User: The target is a phosphonate metabolism protein from Micrococcales.

Target sequence: MSRYAVYAVPGAGDGDAPEAVRLARAVDAWYTRDDVQDLTVDARRYGFHATLKAPFRLAAGRTEAELRQAADDFAAARNPVMIPRIRAAAIGGFRALLPYGEDPGLDSLAADVVRRFEEFRAPLGEADIRRRRPERLTQRQRELLERWGYPYVLDEFRFHLTLTDNVPAERAPEIDAALGEHFAEVAGADVPVTSIVISVEPEPGAAFRILSVHPFVPSPSLETA

Starting minibinder: MSENQKRFIELIEEFVKNGGIMVRQDLEEAFDLYFQGLVKYLTPEQKKVAEEIMDVMDAFFMQ

In silico complex, binder last:
Amino acid sequence: MSRYAVYAVPGAGDGDAPEAVRLARAVDAWYTRDDVQDLTVDARRYGFHATLKAPFRLAAGRTEAELRQAADDFAAARNPVMIPRIRAAAIGGFRALLPYGEDPGLDSLAADVVRRFEEFRAPLGEADIRRRRPERLTQRQRELLERWGYPYVLDEFRFHLTLTDNVPAERAPEIDAALGEHFAEVAGADVPVTSIVISVEPEPGAAFRILSVHPFVPSPSLETA
Amino acid sequence: MSENQKRFIELIEEFVKNGGIMVRQDLEEAFDLYFQGLVKYLTPEQKKVAEEIMDVMDAFFMQ
């Protein structure tokens, strides 16, 4: 059974800002490096993205066409947001691009996506709930898991663009040096998010692919820059 | 030993053999086998590796 996700994918839209295009090209080049193929297997299966709403099965009676229409309607009411001064950093063993400092626009976008698309989400099965290990979550995270099907939403949300799979400790110095060198020209850039993306996993374990890109209403300053 | 016990041990051994590198599908399978209660049949050394696998899988869920 297919799953759907709502992502931010800098560079996915036609005519995206040069900073977003440059970032997307750097990440594509990173994923194609021979020296990191064994550490980007899952990152490549998801594709370059930031999660706004985690993968879900469609609720009974909902269709893919309705989901795409809702995404168009959502995007038509929004202006671009900025990822301020991106930097490579570790989240445990994983490496990702993170915003530098607070990002209220990104938090607001993600929260609005989670709320708007909840009507499309089927409830989690018991196995899915067990995989989230609710006994290891905080009380707040368990409440969010129950309400939204994912614990890292709203006030628990942290925007990130995943670059690697889990990097074993012995390889961390090598990989961190490679990341720093590879992303040097894009590090510190402000990168606009100008769309939401619907991605689909056609079957369990299959690669995610972009189903549709839903551009926001152009901002006059971003459109003319 | 059951087929699931054998498979769980295989995944644990693969994780060690590959220096802690394991794709998400295999991590998810090991995670599911862990929660079937099969960790109780492991040696102390195997249990340590199983907990490392669980930590990696927890980090995946943060994404």

Advisor: All structures and binding effects discussed here are computed, not measured.

User: Binder Phe60 rests against target Asp42 and Phe94. What does Phe60Leu do?

Advisor: Predicted binding is reduced, so the starting design remains the template. The variant has no reliable placement on the target; leucine may cover Phe94 less well than an aromatic ring does.

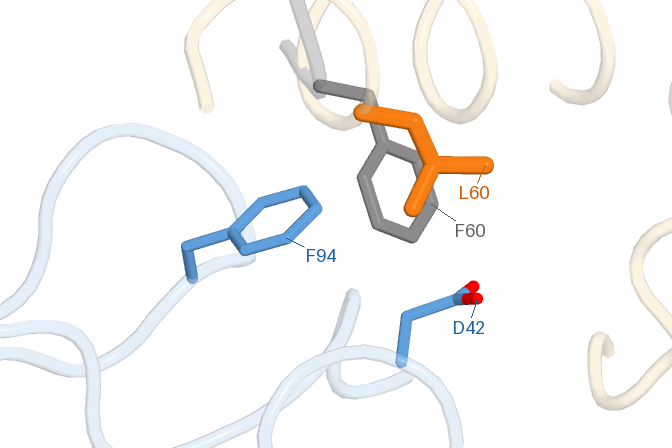
Phe60Leu beside target Asp42 and Phe94, with the old side chain gray, the new one orange and target residues blue. Dashes in these pictures mark polar contacts in a single prediction; only those that persist from model to model count as bonds in the text.

User: What about Phe31Tyr? That phenylalanine lies against target Arg130, Arg131 and Arg133.

Advisor: It comes out behind the template in the prediction. Its binding position is uncertain, but the added hydroxyl may be hard to accommodate among those arginines.

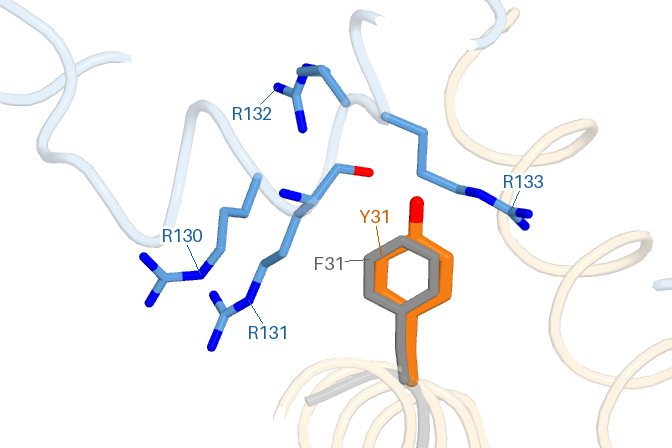
Phe31Tyr overlaid on the template's pose, with target Arg130, Arg131, Arg132 and Arg133.

User: Binder Phe35 packs against target Arg133, which binder Met54 only grazes. How does Phe35Lys/Met54Gln fare?

Advisor: Predicted binding is reduced, and the template stays. No dependable complex emerges. Lysine could be repelled by the arginine, though neither change is tested alone.

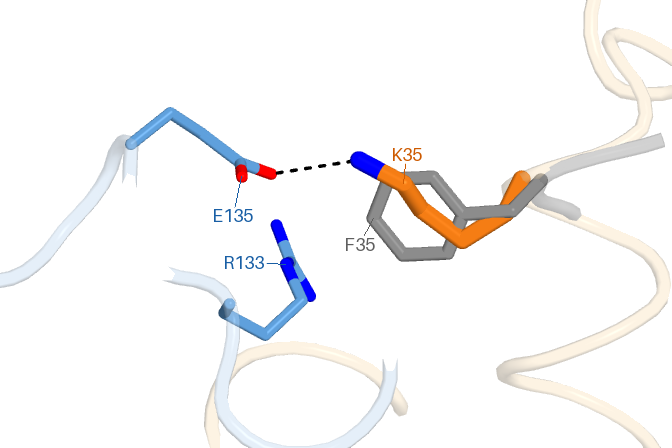
Phe35Lys near target Arg133 and Glu135.

User: And Arg24Gln? Binder Arg24 sits near target Arg45, hydrogen-bonds to Tyr46 and makes a backbone hydrogen bond with Asp42.

Advisor: Predicted binding is greatly improved, and this becomes the template. Gln24 keeps both bonds, adds one to target Arg45 and packs against Tyr46. Binder Met57 also gains contact with target Arg131. A neutral amide probably helps by replacing repulsion between positive charges with a hydrogen bond.

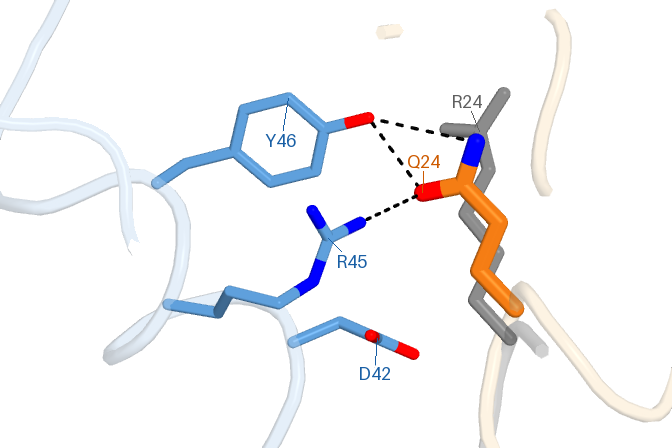
Arg24Gln with target Asp42, Arg45 and Tyr46.

User: In the binder's third helix, Asp58 forms salt bridges with target Arg133 and Arg136, while Phe61 lies against Arg131 and Arg132. What happens with Asp58Leu/Phe61Ile?

Advisor: The variant falls far behind in the prediction and has no trustworthy pose. Leucine cannot form salt bridges and isoleucine lacks a flat face for the arginines, so either loss could be responsible.

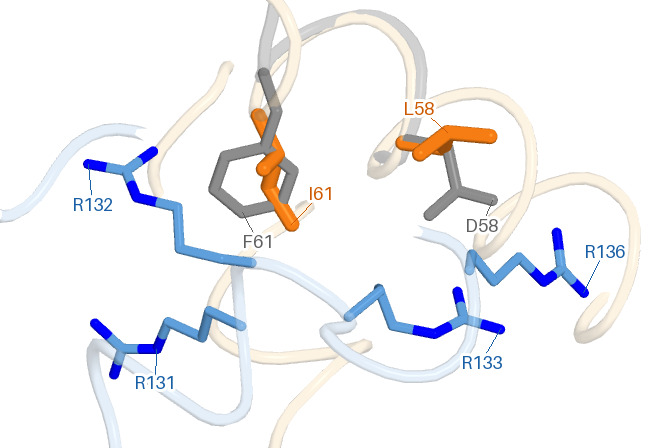
Asp58Leu/Phe61Ile overlaid on the template's pose, with target Arg131, Arg132, Arg133 and Arg136.

User: How about Val23Ser/Asp32Trp? Val23, in a binder loop, touches target Val41, and Asp32 pairs with target Arg131.

Advisor: Predicted binding is sharply reduced. The new contacts cannot be assigned reliably, but giving up both a hydrophobic contact and a salt bridge is a plausible cause.

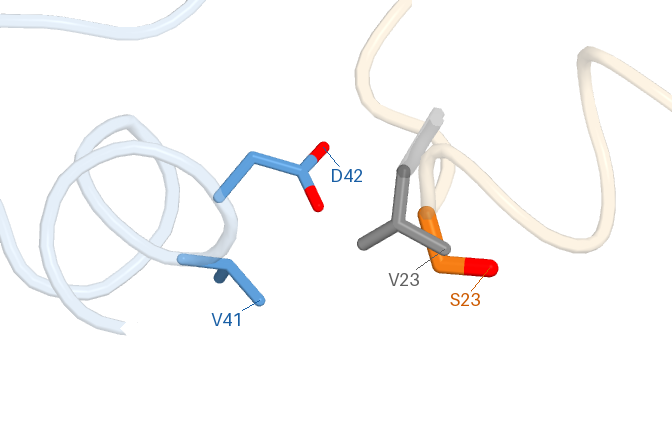
Val23Ser overlaid on the template's pose, beside target Val41 and Asp42.

User: Asp32Glu/Ala59Tyr alters that same salt-bridging aspartate and an alanine touching target Phe94. What is the result?

Advisor: It comes out behind in the prediction. Tyr59 contacts target Gly92 and Phe94, but Glu32 only brushes Arg130 and Arg131, and binder Asp58 stops packing against target Arg133. The lost salt bridge at 32 suggests that length matters as well as charge, although the tyrosine may also contribute.

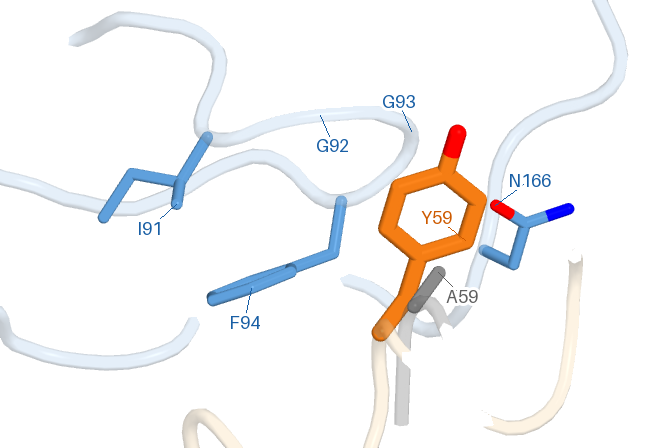
Ala59Tyr among target Ile91, Gly92, Gly93, Phe94 and Asn166.

User: What of Val23Asn/Phe61Asp, replacing the valine on target Val41 and the ring on target Arg131 and Arg132?

Advisor: Predicted binding is greatly reduced. Asp61 forms a salt bridge with Arg132 but no longer packs against Arg131, while Asn23 leaves Val41 and scarcely reaches target Asp42. The charge pair apparently cannot make up for the lost packing.

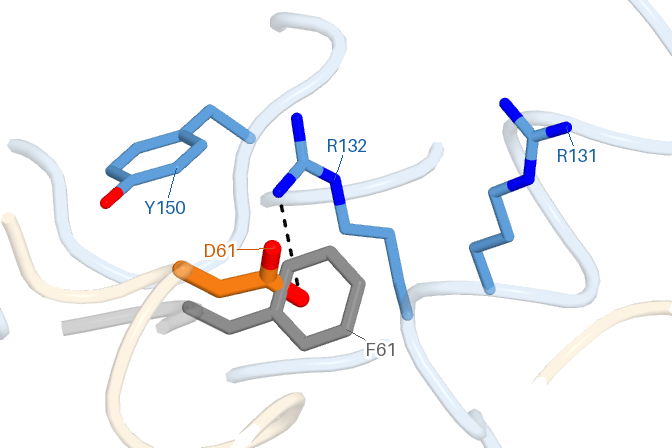
Phe61Asp with target Arg131, Arg132 and Tyr150.

User: And Ala59Glu/Phe61Tyr? The template still has alanine against target Phe94 and phenylalanine against those arginines.

Advisor: This variant comes out ahead in the prediction, and both changes join the template. Glu59 touches target Gly92 and hydrogen-bonds to Asn166 and the Gly93 backbone. Tyr61 preserves the arginine packing, with a backbone hydrogen bond to target Tyr150, though binder Phe35 loses contact with target Arg133. The glutamate's bonds may explain the gain, but its effect is not isolated.

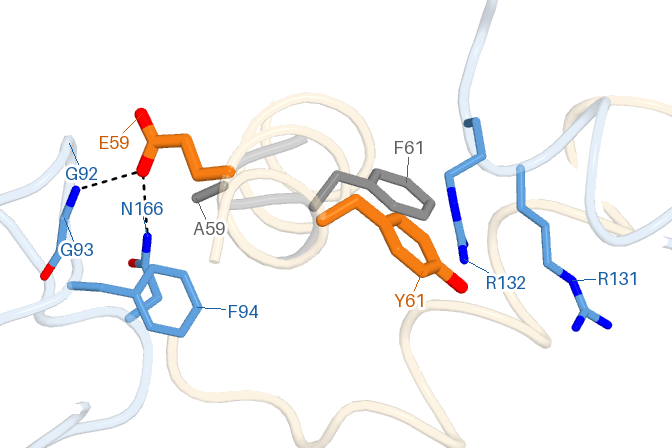
Ala59Glu/Phe61Tyr with target Gly92, Gly93, Phe94, Arg131, Arg132 and Asn166.

User: Binder loop residue Ile21 nestles against target Asp38, Leu39 and Pro168. What does Ile21Gly do?

Advisor: It reduces predicted binding. Gly21 makes only glancing contact with target Asn166 and Pro168. Losing the hydrophobic side chain seems to outweigh new backbone hydrogen bonds from binder Gly20 and Gln63 to target Asn166 and His160, respectively.

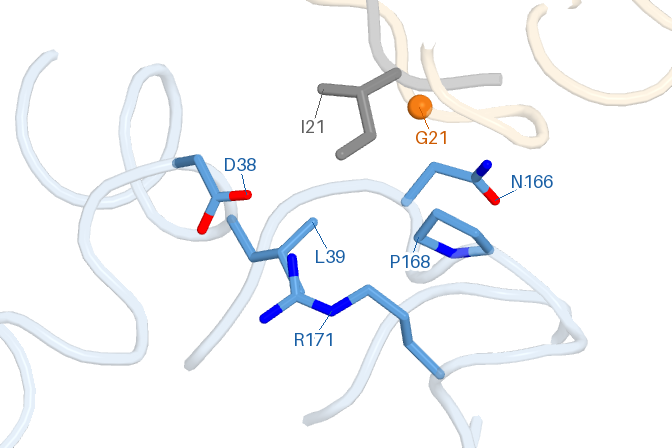
Ile21Gly among target Asp38, Leu39, Asn166, Pro168 and Arg171.

User: How does Gln24His/Asp32Tyr compare? The glutamine bonds to target Asp42, Arg45 and Tyr46, and the aspartate to Arg131.

Advisor: The prediction puts it far behind the template, without a settled pose. Tyrosine removes the negative charge, and histidine may not reproduce glutamine's hydrogen bonds; their shares are unclear.

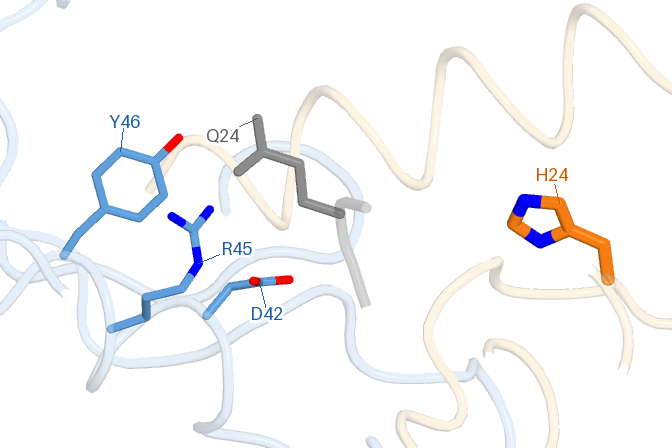
Gln24His overlaid on the template's pose, with target Asp42, Arg45 and Tyr46.

User: Asn18, in the binder's first helix, has no consistent target contact, while Phe31 lies against target Arg130, Arg131 and Arg133. What about Asn18Arg/Phe31Val?

Advisor: Predicted binding is improved, and both changes are carried forward. Arg18 also lacks a steady partner, and Val31 packs only against Arg131. Target Arg133 gains packing from binder Phe35 and a salt bridge from Asp55, while binder Met57 and Asp58 lose packing contacts. The smaller valine may let the arginines settle differently, though a role for Arg18 cannot be excluded.

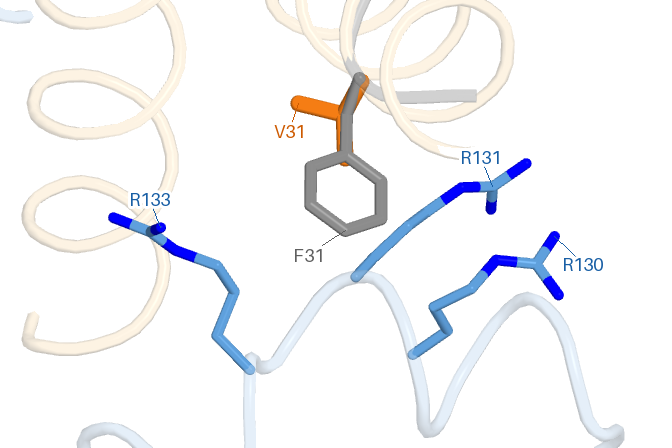
Phe31Val beside target Arg130, Arg131 and Arg133.

User: What does Gln24Tyr do on its own, given the glutamine's bonds to target Asp42, Arg45 and Tyr46?

Advisor: Predicted binding is reduced by a wide margin. Only the backbone bond to Asp42 survives, and binder Ile21 loses contact with target Asp38. The bulky ring probably cannot place a polar group where the amide sits.

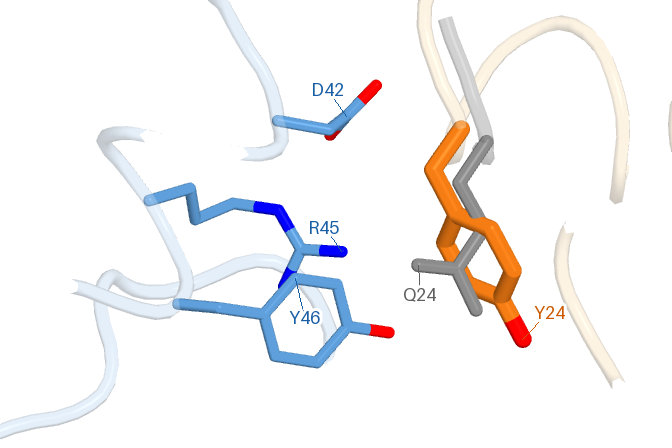
Gln24Tyr with target Asp42, Arg45 and Tyr46.

User: And Ile21Thr/Phe35Met? The isoleucine touches target Asp38, Leu39 and Pro168, and the phenylalanine now touches Arg130 and Arg133.

Advisor: The pair comes out behind in the prediction. Thr21 keeps Pro168 and bonds to the backbone of target Asn166 but leaves Asp38 and Leu39; Met35 retains only Arg133. Polar contacts appear elsewhere too, yet seemingly do not compensate for the lost packing.

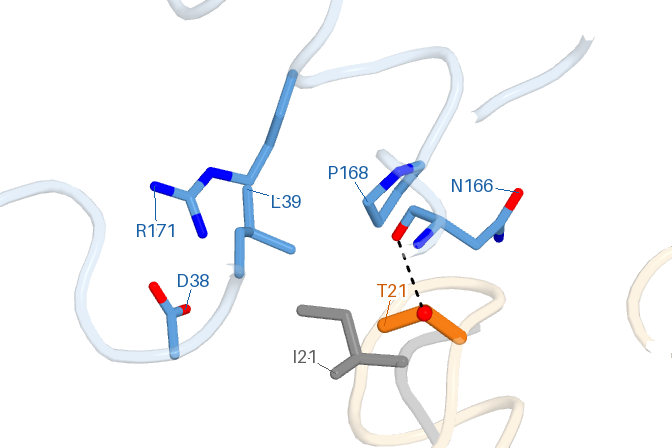
Ile21Thr among target Asp38, Leu39, Asn166, Pro168 and Arg171.

User: Binder Asp55 has a salt bridge with target Arg133. How does Asp55Tyr fare?

Advisor: Predicted binding is greatly reduced. The binder adopts a different pose, with Tyr55 against target Tyr152 and Arg158. The aspartate's charge likely helps position the third helix.

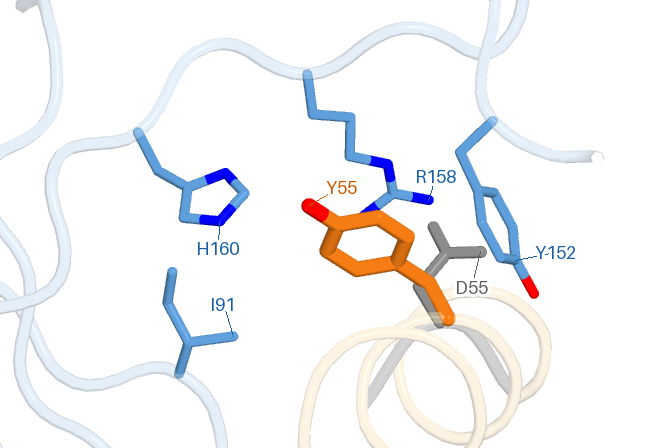
Asp55Tyr with the template overlaid on the new pose, near target Ile91, Tyr152, Arg158 and His160.

User: What about Val56Arg/Phe60Arg? The valine contacts target Asn166, and the phenylalanine contacts Asp42, Tyr46 and Phe94.

Advisor: It comes out behind in the prediction. Arg56 keeps contact with Asn166 and adds a hydrogen bond, but Arg60 merely skims Tyr46 and Phe94, and binder Glu59 loses its bond to target Gly93. Lost aromatic packing is a likely cause, consistent with Phe60Leu, though Arg56 may share responsibility.

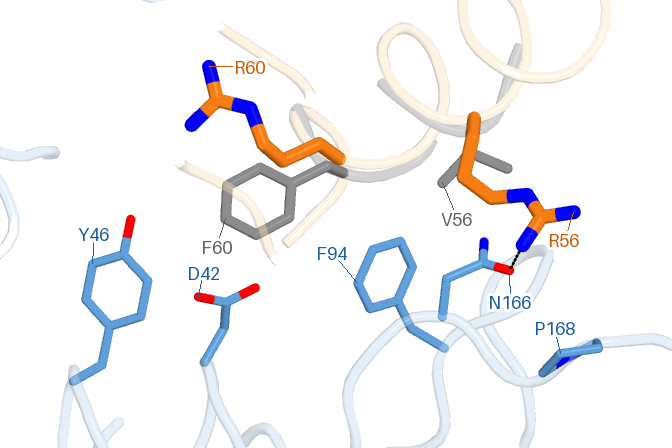
Val56Arg/Phe60Arg with target Asp42, Tyr46, Phe94, Asn166 and Pro168.

User: Which design ranks best overall?

Advisor: The template carrying Asn18Arg/Arg24Gln/Phe31Val/Ala59Glu/Phe61Tyr, which is far ahead of the start in predicted binding and has a confidently modelled interface.

Its sequence: MSENQKRFIELIEEFVKRGGIMVQQDLEEAVDLYFQGLVKYLTPEQKKVAEEIMDVMDEFYMQ

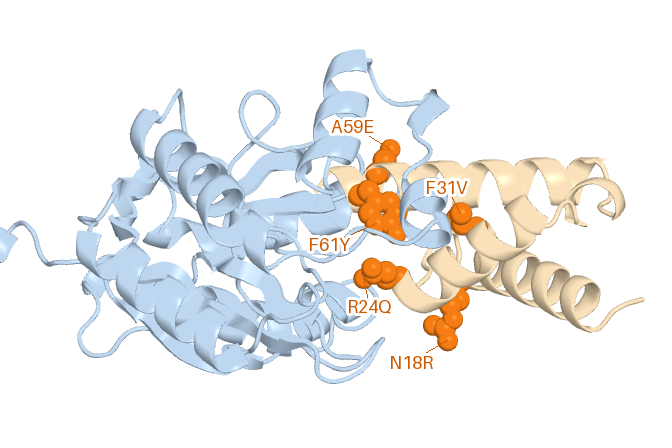
The final complex, with the target pale blue, the binder pale orange and side chains that differ from the start as orange spheres.

User: What does this target want from a binder?

Advisor: The predictions favor a neutral amide at binder position 24, hydrogen-bonding to target Arg45 and Tyr46. They also favor hydrophobic packing from Ile21 against target Leu39 and Pro168, and an aromatic ring at 60 against target Tyr46 and Phe94. The target's arginine stretch, 130 to 133, appears to suit a mix of short acids and packing surfaces: binder aspartates at 32, 55 and 58, and rings at 35 and 61. Of those, only Asp55 is tested alone. Paired changes likewise support valines at 23 and 31, and glutamate at 59 beside the target's Gly93 backbone.

The predictions argue against positive charge or rings at 24, tyrosine at 31, replacing those aspartates, and trading hydrophobic packing for an extra polar contact.